Student: This site on the tRNA (cytosine34-2'-O)-methyltransferase from Bastillevirus is crowded with lysines and arginines, with aromatic rings and prolines among them. How does an antibody Fv handle so much charge beside nonpolar surface?

The target is MAGRDEIKNLTWQEAKEYMRRGKIVRHDSWSGYQNLWIMTGSEIAKQFSWGFGEMVGEPYIQDTYVYQDKKNRIHFGKKPPKSLRKDNDWIVCGTWTDKR

The starting Fv is VH: QVQLVQSGPEVKKPGASVKVSCKASGYISPKSAISWVRQAPGQGLEWLGWIRPINGETNYAQKFQGRVTMTTDTSTSTASMELRSLRSDDTAVYYCARNVPEDTYFDDEGDIGRLDPWGQGTLVTVSS VL: DIQMTQSPVSLSASVGDRVTITCRASQSVDDDLNWYQQKPGRAPKLLIYYANNLQTGGPSRFSGRGSETEFSLTISSLQPEDFATYYCQQTWDPPYTFGQGTKLEIK

Folding the sequences together gives this model.
């Protein structure tokens, strides 16, 4: 079988593509429990079972960044600084999509 | 509630300089940058640059590098933009606008984000 | 410089129509894209920021979508006061360029 390959040196665009597929990423400069992933709009809708499809102007649910900091606190709705988004030091470090 | 009030219209000859001022009424964080944007008659919007009042840091569009100087006076809450060596194609309405910083997890000073509010605009006419 | 190309350059529509305006970037701008509305003789007004966030006090009939290089602004039910020119702006890399604008006219 294929050996273990670490998916690293990703650009921010590549890291986002992995996150949209359910992967967890980190920046190479991060330590401890620092992790980042995306909950897609469709995953959010599924998780909350909100059937609001007949509202005027049919809302869409935006993809949401989820950040786990060094102290294992979870933050929603904000993105990494532009300095981190402009380099190629992103690493895949796990998979978010757990069974519920 | 923040408003940006700009200086009045200017008529200049080619080769001259113009200085447009922009005064904030209300509180603006010294960390917020002020951008300058122009619009030639019947044309779209063109970004000239920004200045960050807290430290005087500037970023000029390459097209205007060497011809533009942006300054601030924090004691009067006033930003100014000077454009030198004017040409007829510099005829435009010049706007100042506050940059609202990018919102991020790691730093609440973020980079340049969005422009809100805008000044009323200052018409600068360059003609022989 | 990142070139921003809007489509269409002008559009006529009736009150009540759903209208979509597009903005294409010459390279990825992540989601660092704003939409502005400008009425004749007036300064531009911020409408959408970070691709899909409606500015406080903006009408809920406006929505933004997209990321990377392809973005759109949708008006779900056009109102007479929506007659204006609309501009996208990228804020990823300086110079923070605007699209050429889309003029929306009411039939």
């Amino acid at each position: 079988m294929a050996g273990r390959d670490e998916i690293k040196n990703l650009t921010w665009q590549e890291a986002k593509e992995y996150m949209r597929r359910g992967k967890i990423v980190r920046h190479d400069s991060w330590s401890g429990y620092q992790n980042l992933w995306i909950m897609t709009g469709s995953e959010i809708a599924k998780q909350f079972s909100w059937g609001f499809g007949e509202m005027v102007g049919e809302p869409y649910i935006q993809d949401t960044y989820v950040y786990q900091d060094k102290k294992n606190r979870i933050h929603f709705g904000k993105k990494p600084p532009k300095s981190l988004r402009k380099d190629n030091d992103w690493i895949v470090c796990g998979t978010w999509t757990d069974k519920r | 509630q923040v408003q940006l009030v700009q200086s009045g219209p200017e008529v200049k000859k080619p080769g001259a300089s113009v200085k447009v001022s922009c005064k904030a009424s209300g509180y603006i964080s010294p960390k917020s940058a002020i951008s300058w944007v122009r619009q030639a008659p019947g044309q779209g919007l063109e970004w000239l640059g920004w200045i960050r009042p807290i430290n005087g840091e500037t970023n000029y569009a390459q097209k205007f590098q060497g011809r533009v100087t942006m300054t601030t006076d924090t004691s009067t809450s006033t930003a100014s933009m000077e454009l030198r060596s004017l040409r007829s194609d510099d005829t435009a309405v010049y706007y100042c606008a506050r940059n609202v910083p990018e919102d991020t997890y790691f730093d609440d000073e973020g980079d340049i984000g969005r422009l809100d509010p805008w000044g009323q605009g200052t018409l600068v006419t360059v003609s022989s | 410089d990142i070139q921003m190309t809007q489509s269409p350059v002008s559009l006529s529509a009736s009150v009540g129509d759903r209208v979509t305006i597009t903005c294409r970037a010459s390279q990825s701008v992540d989601d660092d894209l704003n939409w502005y509305q400008q009425k004749p003789g007036r300064a531009p007004k911020l409408l959408i920021y970070y691709a899909n966030n409606l500015q406080t006090g903006g009408p809920s009939r406006f929505s933004g979508r997209g990321s990377e290089t392809e973005f759109s602004l949708t008006i779900s039910s056009l109102q007479p006061e929506d007659f204006a020119t609309y501009y996208c702006q990228q804020t990823w890399d300086p110079p923070y360029t605007f699209g050429q604008g889309t003029k929306l006219e009411i039939k």

Tutor: Carboxylates can pair with the charges, while nonpolar groups can lie against rings and lysine stems. All structures and binding effects here are computed, not measured. H: and L: mark the antibody's heavy and light chains, target residues have no prefix, and numbering is sequential along each chain. Each step is compared with the baseline, the best design so far.

Student: What does L:T91→D do? This CDR-L3 threonine hydrogen-bonds to K82 through its backbone.

Tutor: Predicted binding is essentially unchanged. Aspartate keeps the bond, which needs no particular side chain.

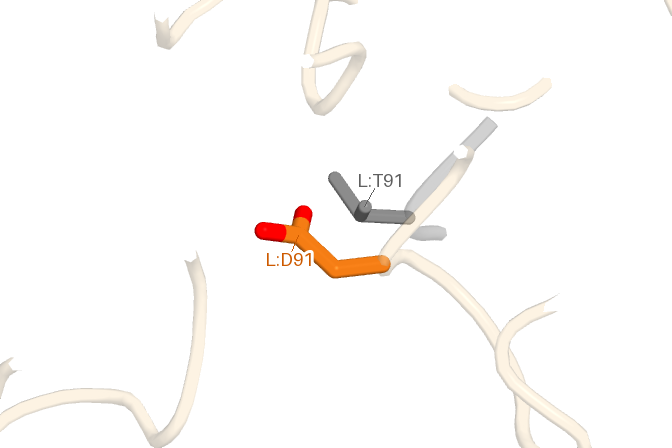
L:T91→D, with no target residue near enough to draw; close-ups show old side chains gray, new ones orange and target residues blue. The close-ups each come from a single predicted structure, whose polar contacts are dashed; the text counts only contacts that most of the models share.

Student: And L:N52→S, where the CDR-L2 asparagine rests against Q62?

Tutor: It scores about level. Serine hydrogen-bonds to Q62, perhaps an even trade for the packing.

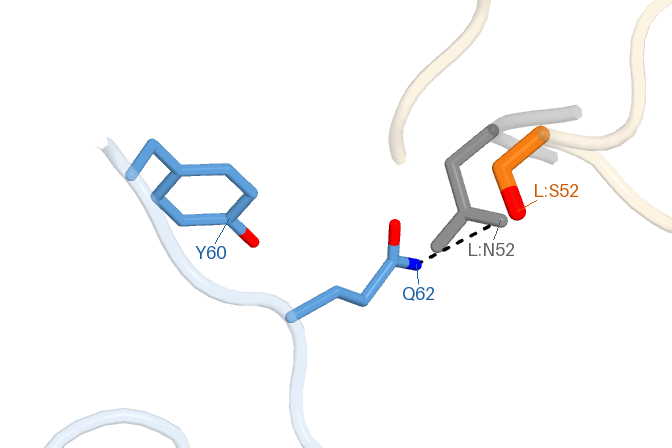
L:N52→S beside Y60 and Q62.

Student: Take H:Y105→W with L:D93→H. The CDR-H3 tyrosine lies against Y67, H75, K78 and K79, with hydrogen bonds to the lysines' backbone. The CDR-L3 aspartate pairs with K86.

Tutor: The pair comes out behind in the prediction, with no reliable placement on the target. Added bulk or the lost charge could be responsible.

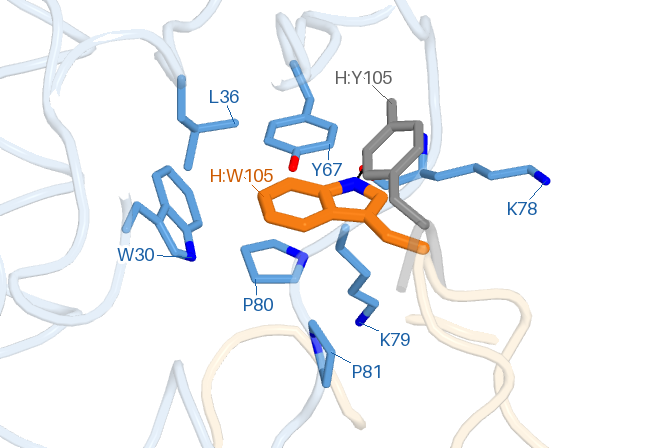
H:Y105→W near W30, Y67, K78 and K79.

Student: What about H:D111→E with L:D31→P? These aspartates, in CDR-H3 and CDR-L1, form salt bridges with K82 and K79 respectively.

Tutor: Predicted binding is sharply reduced, and the binding arrangement is uncertain. Proline removes a charge and constrains its loop, while glutamate reaches further; their effects can't be separated.

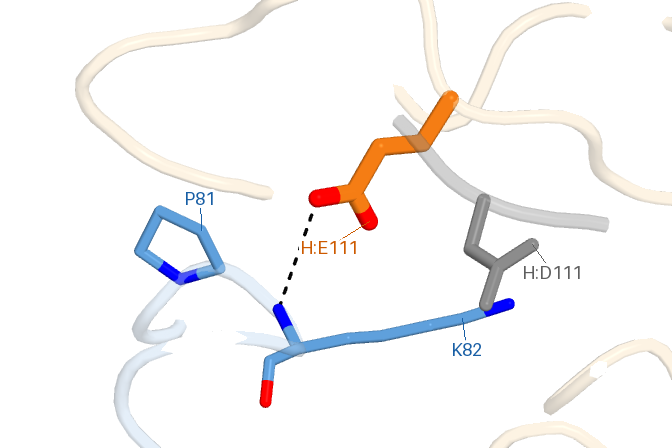
H:D111→E beside P81 and K82.

Student: H:E102→K reverses a CDR-H3 charge that pairs with K79 and R85.

Tutor: That scores below the baseline. No dependable structure emerges, but a lysine would plausibly repel both former partners.

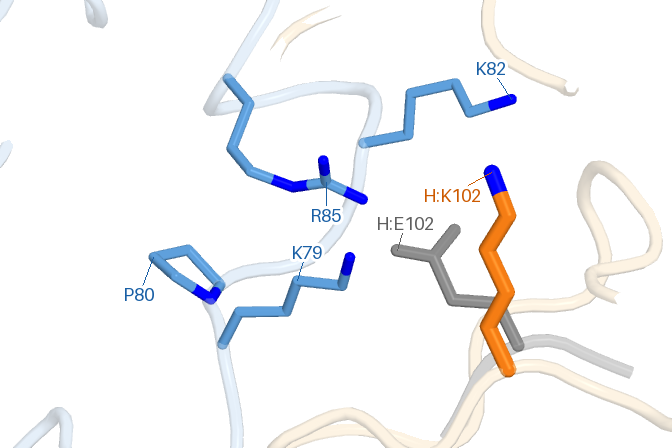
H:E102→K near K79, K82 and R85.

Student: Suppose L:D31→Y replaces the aspartate bridging to K79.

Tutor: The prediction hardly moves. The ring settles against Y65 and K79, which may compensate for the salt bridge.

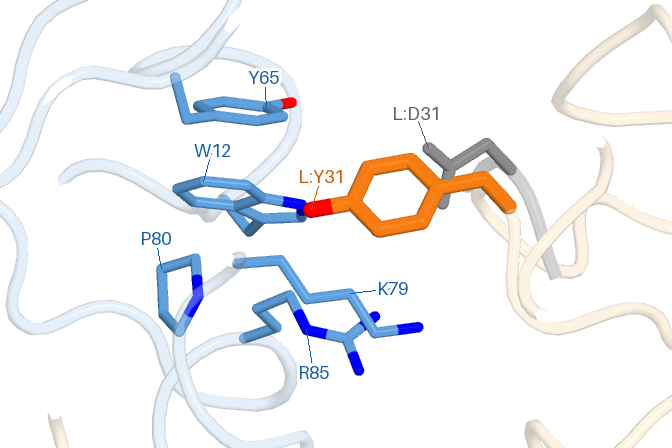
L:D31→Y with Y65 and K79.

Student: How about H:T104→S with H:Y105→I? The threonine touches P80 and P81, and the tyrosine spans Y67, H75, K78 and K79.

Tutor: Together they roughly tie with the baseline. Serine makes no lasting contact, while isoleucine covers Y67, H75 and K78. The Fv shifts: H:F106 reaches K78 and K79, and H:D107 pairs with K70, but the bridges from H:E102 to R85 and H:D103 to K78 break. Gains and losses may cancel.

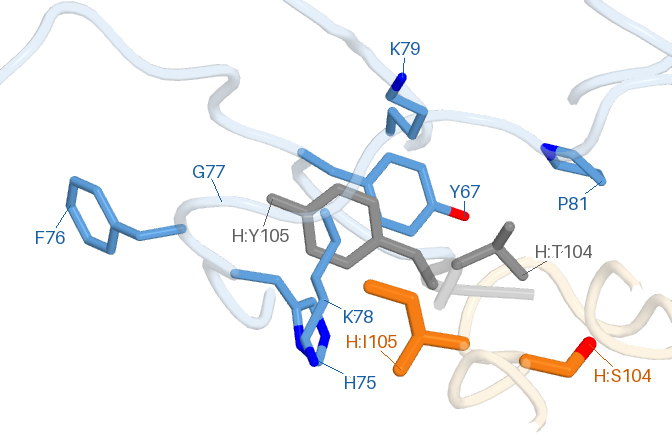
H:T104→S and H:Y105→I near Y67, H75, K78 and P81.

Student: Does L:T91→Y matter, given that threonine's backbone bond to K82?

Tutor: Predicted binding stays about the same. The bond survives again, suggesting that this side chain contributes little.

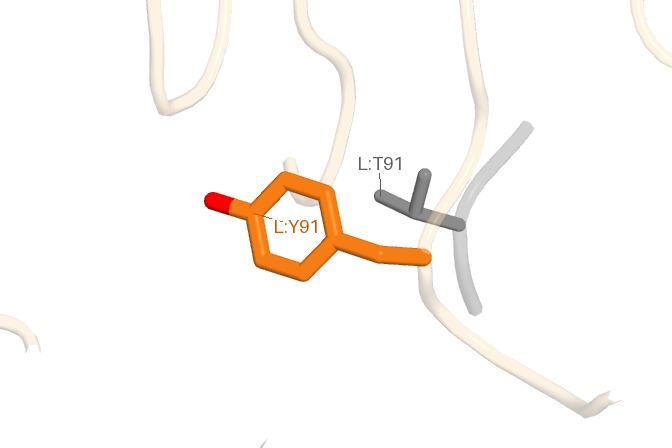
L:T91→Y, with no target residue close enough to show.

Student: H:Y105→P takes away the ring on Y67, H75, K78 and K79, along with the residue's hydrogen bonds.

Tutor: It comes out ahead in the prediction and becomes the baseline. Proline nestles against Y67, H75 and K78, and the Fv shifts, gaining and losing the same contacts as in the isoleucine design. Since contacts don't distinguish the two, proline may help by holding the loop in a suitable shape.

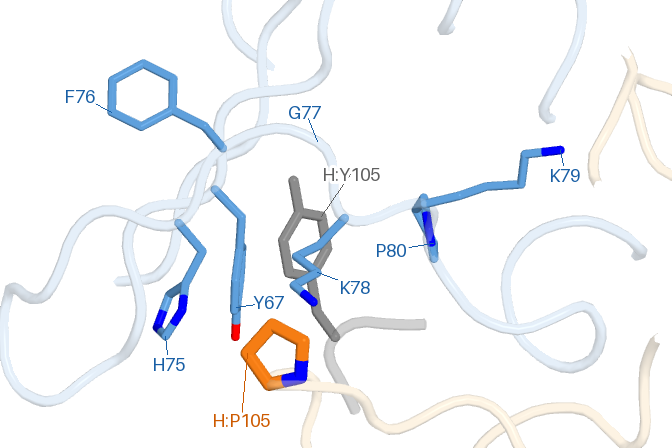
H:Y105→P beside Y67, H75 and K78.

Student: Consider L:D30→Y with L:D93→E. In CDR-L1, L:D30 hydrogen-bonds to W12 and bridges to K16 and R85; L:D93 pairs with K86.

Tutor: This scores far below the baseline, and the model cannot place it with confidence. Losing a carboxylate between positive charges seems the likelier cause, though the longer glutamate may contribute.

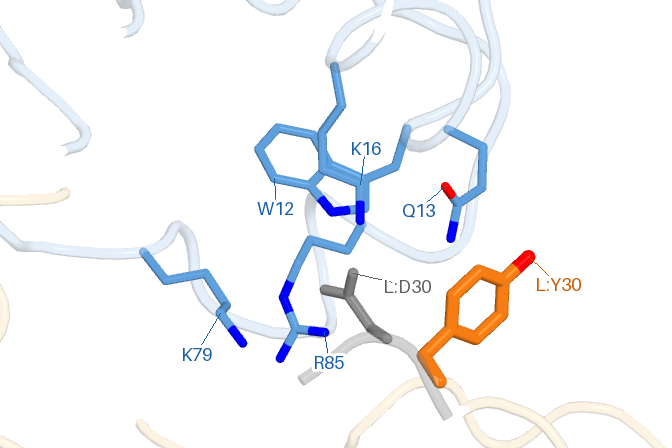
L:D30→Y near W12, K16 and R85.

Student: What of H:P105→I with H:F106→Y? Proline touches Y67, H75 and K78, and phenylalanine sits among W30, Y67 and K78 through P81.

Tutor: Predicted binding is greatly reduced. Yet both keep those neighbors, and tyrosine adds a hydrogen bond to the K78 backbone. The contacts don't explain the drop; losing proline's rigidity might.

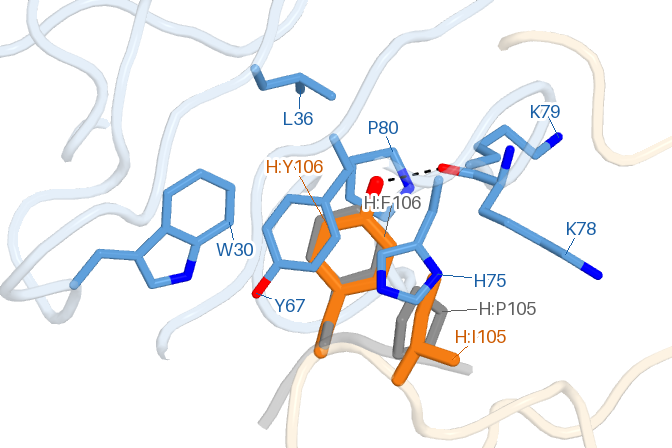
H:P105→I and H:F106→Y among W30, Y67, H75 and K78.

Student: Then there is H:D111→W with L:N52→L. The aspartate now lies against P81 and K82, bonds to the K82 backbone and pairs with R85. The asparagine touches and hydrogen-bonds to Q62.

Tutor: They fall behind in the prediction. Tryptophan only grazes K82 and R85, and leucine touches Q62 without bonding. Both give up polar interactions, so either could be at fault.

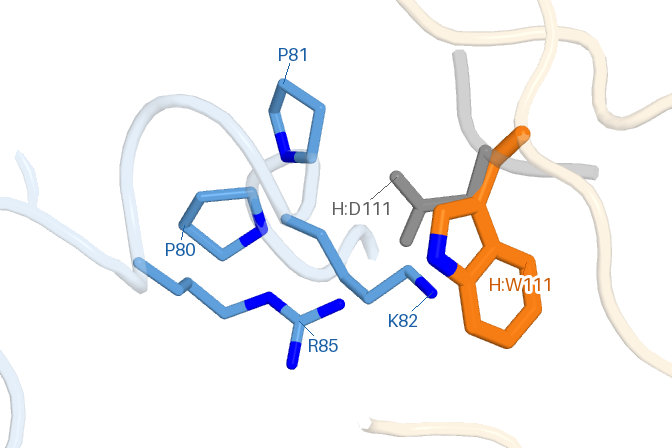
H:D111→W near P81, K82 and R85.

Student: What happens with L:W92→D? This CDR-L3 ring lies along K82, R85 and K86, and its backbone bonds to both lysines.

Tutor: It scores below the baseline. Aspartate bridges to R85 and K86, but the packing and the bond to K82 disappear, and L:D93 loses K86. Covering those long side chains apparently counts for more than adding another charge.

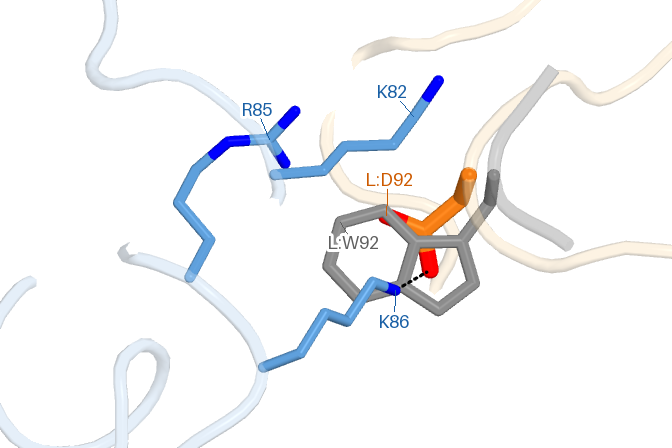
L:W92→D beside K82, R85 and K86.

Student: Take H:F106→Y with H:I112→L. The phenylalanine contacts W30, Y67 and K78 through P81; the CDR-H3 isoleucine has no lasting target contact.

Tutor: Predicted binding is improved, and both mutations enter the baseline. Tyrosine keeps the ring's contacts, reaches L84 and bonds to the K78 backbone, though L:D31 loses its salt bridge. Leucine stays off the target but could shape the loop, so neither earns sole credit. The same tyrosine fared badly beside H:I105, which suggests that its setting matters.

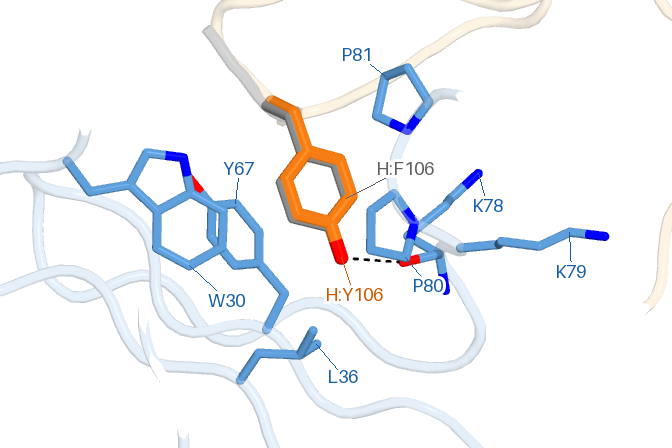
H:F106→Y among W30, Y67, K78 and P81.

Student: And H:D108→W? This CDR-H3 aspartate touches P81 and L84 and hydrogen-bonds to S83.

Tutor: The design comes out behind in the prediction. Tryptophan takes over the patch around W30, Y67 and K78, displacing H:Y106 toward K71 and R73. The rings seem to compete for one place.

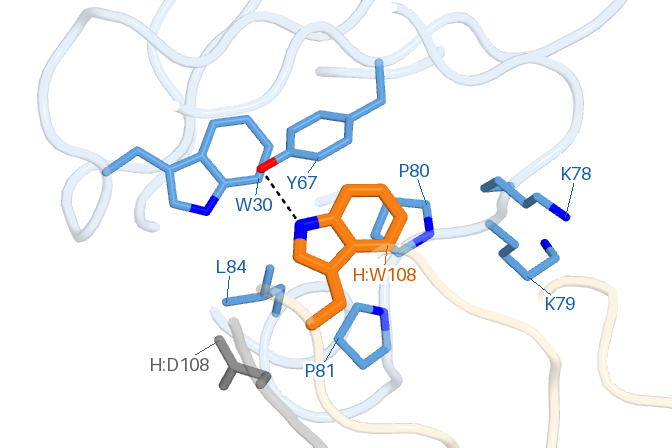
H:D108→W near W30, Y67, P81 and L84.

Student: How does L:D31→T fare, now that the aspartate just touches K79 and bonds to it through the backbone?

Tutor: It scores alongside the baseline. Threonine also hydrogen-bonds to K79, so charge looks dispensable here.

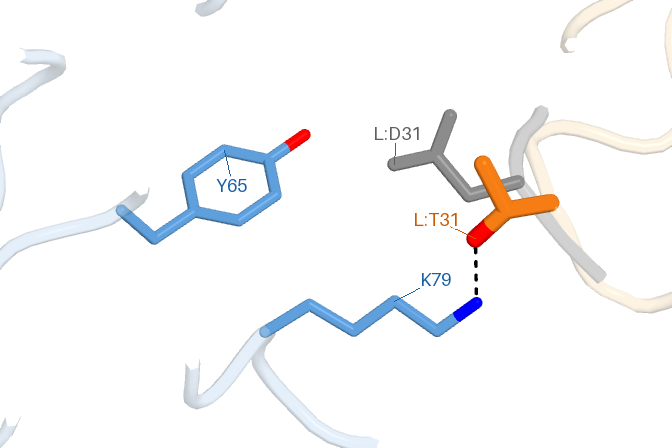
L:D31→T beside Y65 and K79.

Student: What about H:T104→V with H:P105→A? The threonine only brushes P81, and the proline rests on Y67, H75 and K78.

Tutor: Predicted binding drops steeply. Valine makes no stable contact, and alanine keeps proline's neighbors. However, H:Y106 and H:D108 leave L84, and the bond to S83 is lost. A looser loop would fit this, although valine may share the blame.

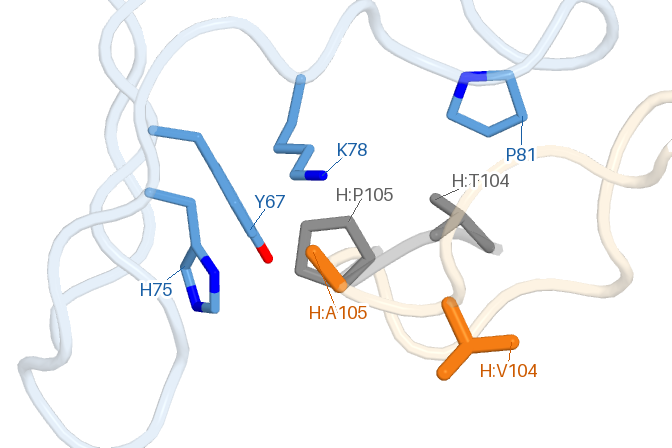
H:T104→V and H:P105→A near Y67, H75, K78 and P81.

Student: H:D108→N removes the charge from the residue touching P81, S83 and L84.

Tutor: Predicted binding is practically unchanged. Asparagine keeps the packing and the S83 bond, so size and hydrogen bonding probably matter more than charge.

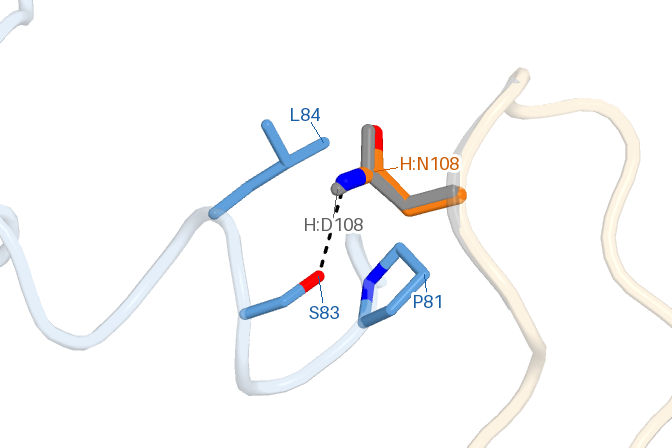
H:D108→N with P81, S83 and L84.

Student: Which design is best overall?

Tutor: The one carrying H:Y105→P, H:F106→Y and H:I112→L. It scores far above the start, with a confidently modelled interface.

Its sequence is VH: QVQLVQSGPEVKKPGASVKVSCKASGYISPKSAISWVRQAPGQGLEWLGWIRPINGETNYAQKFQGRVTMTTDTSTSTASMELRSLRSDDTAVYYCARNVPEDTPYDDEGDLGRLDPWGQGTLVTVSS VL: DIQMTQSPVSLSASVGDRVTITCRASQSVDDDLNWYQQKPGRAPKLLIYYANNLQTGGPSRFSGRGSETEFSLTISSLQPEDFATYYCQQTWDPPYTFGQGTKLEIK

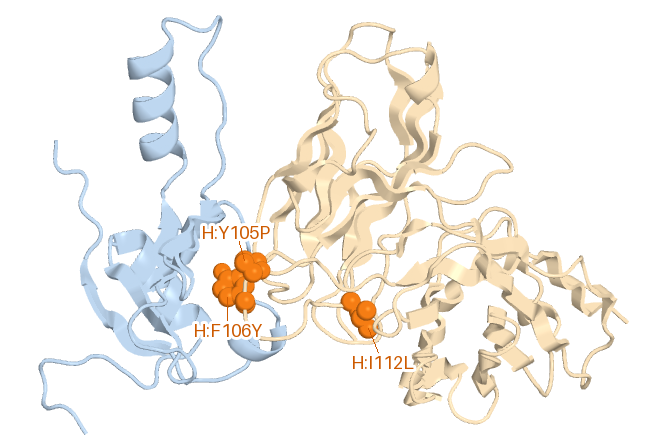
The final complex, with the target pale blue, the binder pale orange and the changed side chains as orange spheres.

Student: So what does this target want from a binder?

Tutor: The predictions favor a nonpolar core with well-placed carboxylates around it. In CDR-H3, that means proline at H:105 against Y67, H75 and K78, and an aromatic ring at H:106 between W30, Y67 and P81, best as tyrosine accompanied by H:L112. A small hydrogen-bonding residue suits H:108, and tryptophan at L:92 covers K82, R85 and K86.

In the modelled interface, L:D30, L:D32, L:E68, L:D93, H:D107 and H:D111 meet the positive charges, though none is changed on its own. L:52 accepts serine, L:91 aspartate or tyrosine, and L:31 tyrosine or threonine.

The predictions argue against a positive charge at H:102, a competing ring at H:108 and trading the L:92 ring for an acid. With less certainty, since the mutations come in pairs, they also discourage replacing H:P105 or putting bulky rings at L:30 and H:111.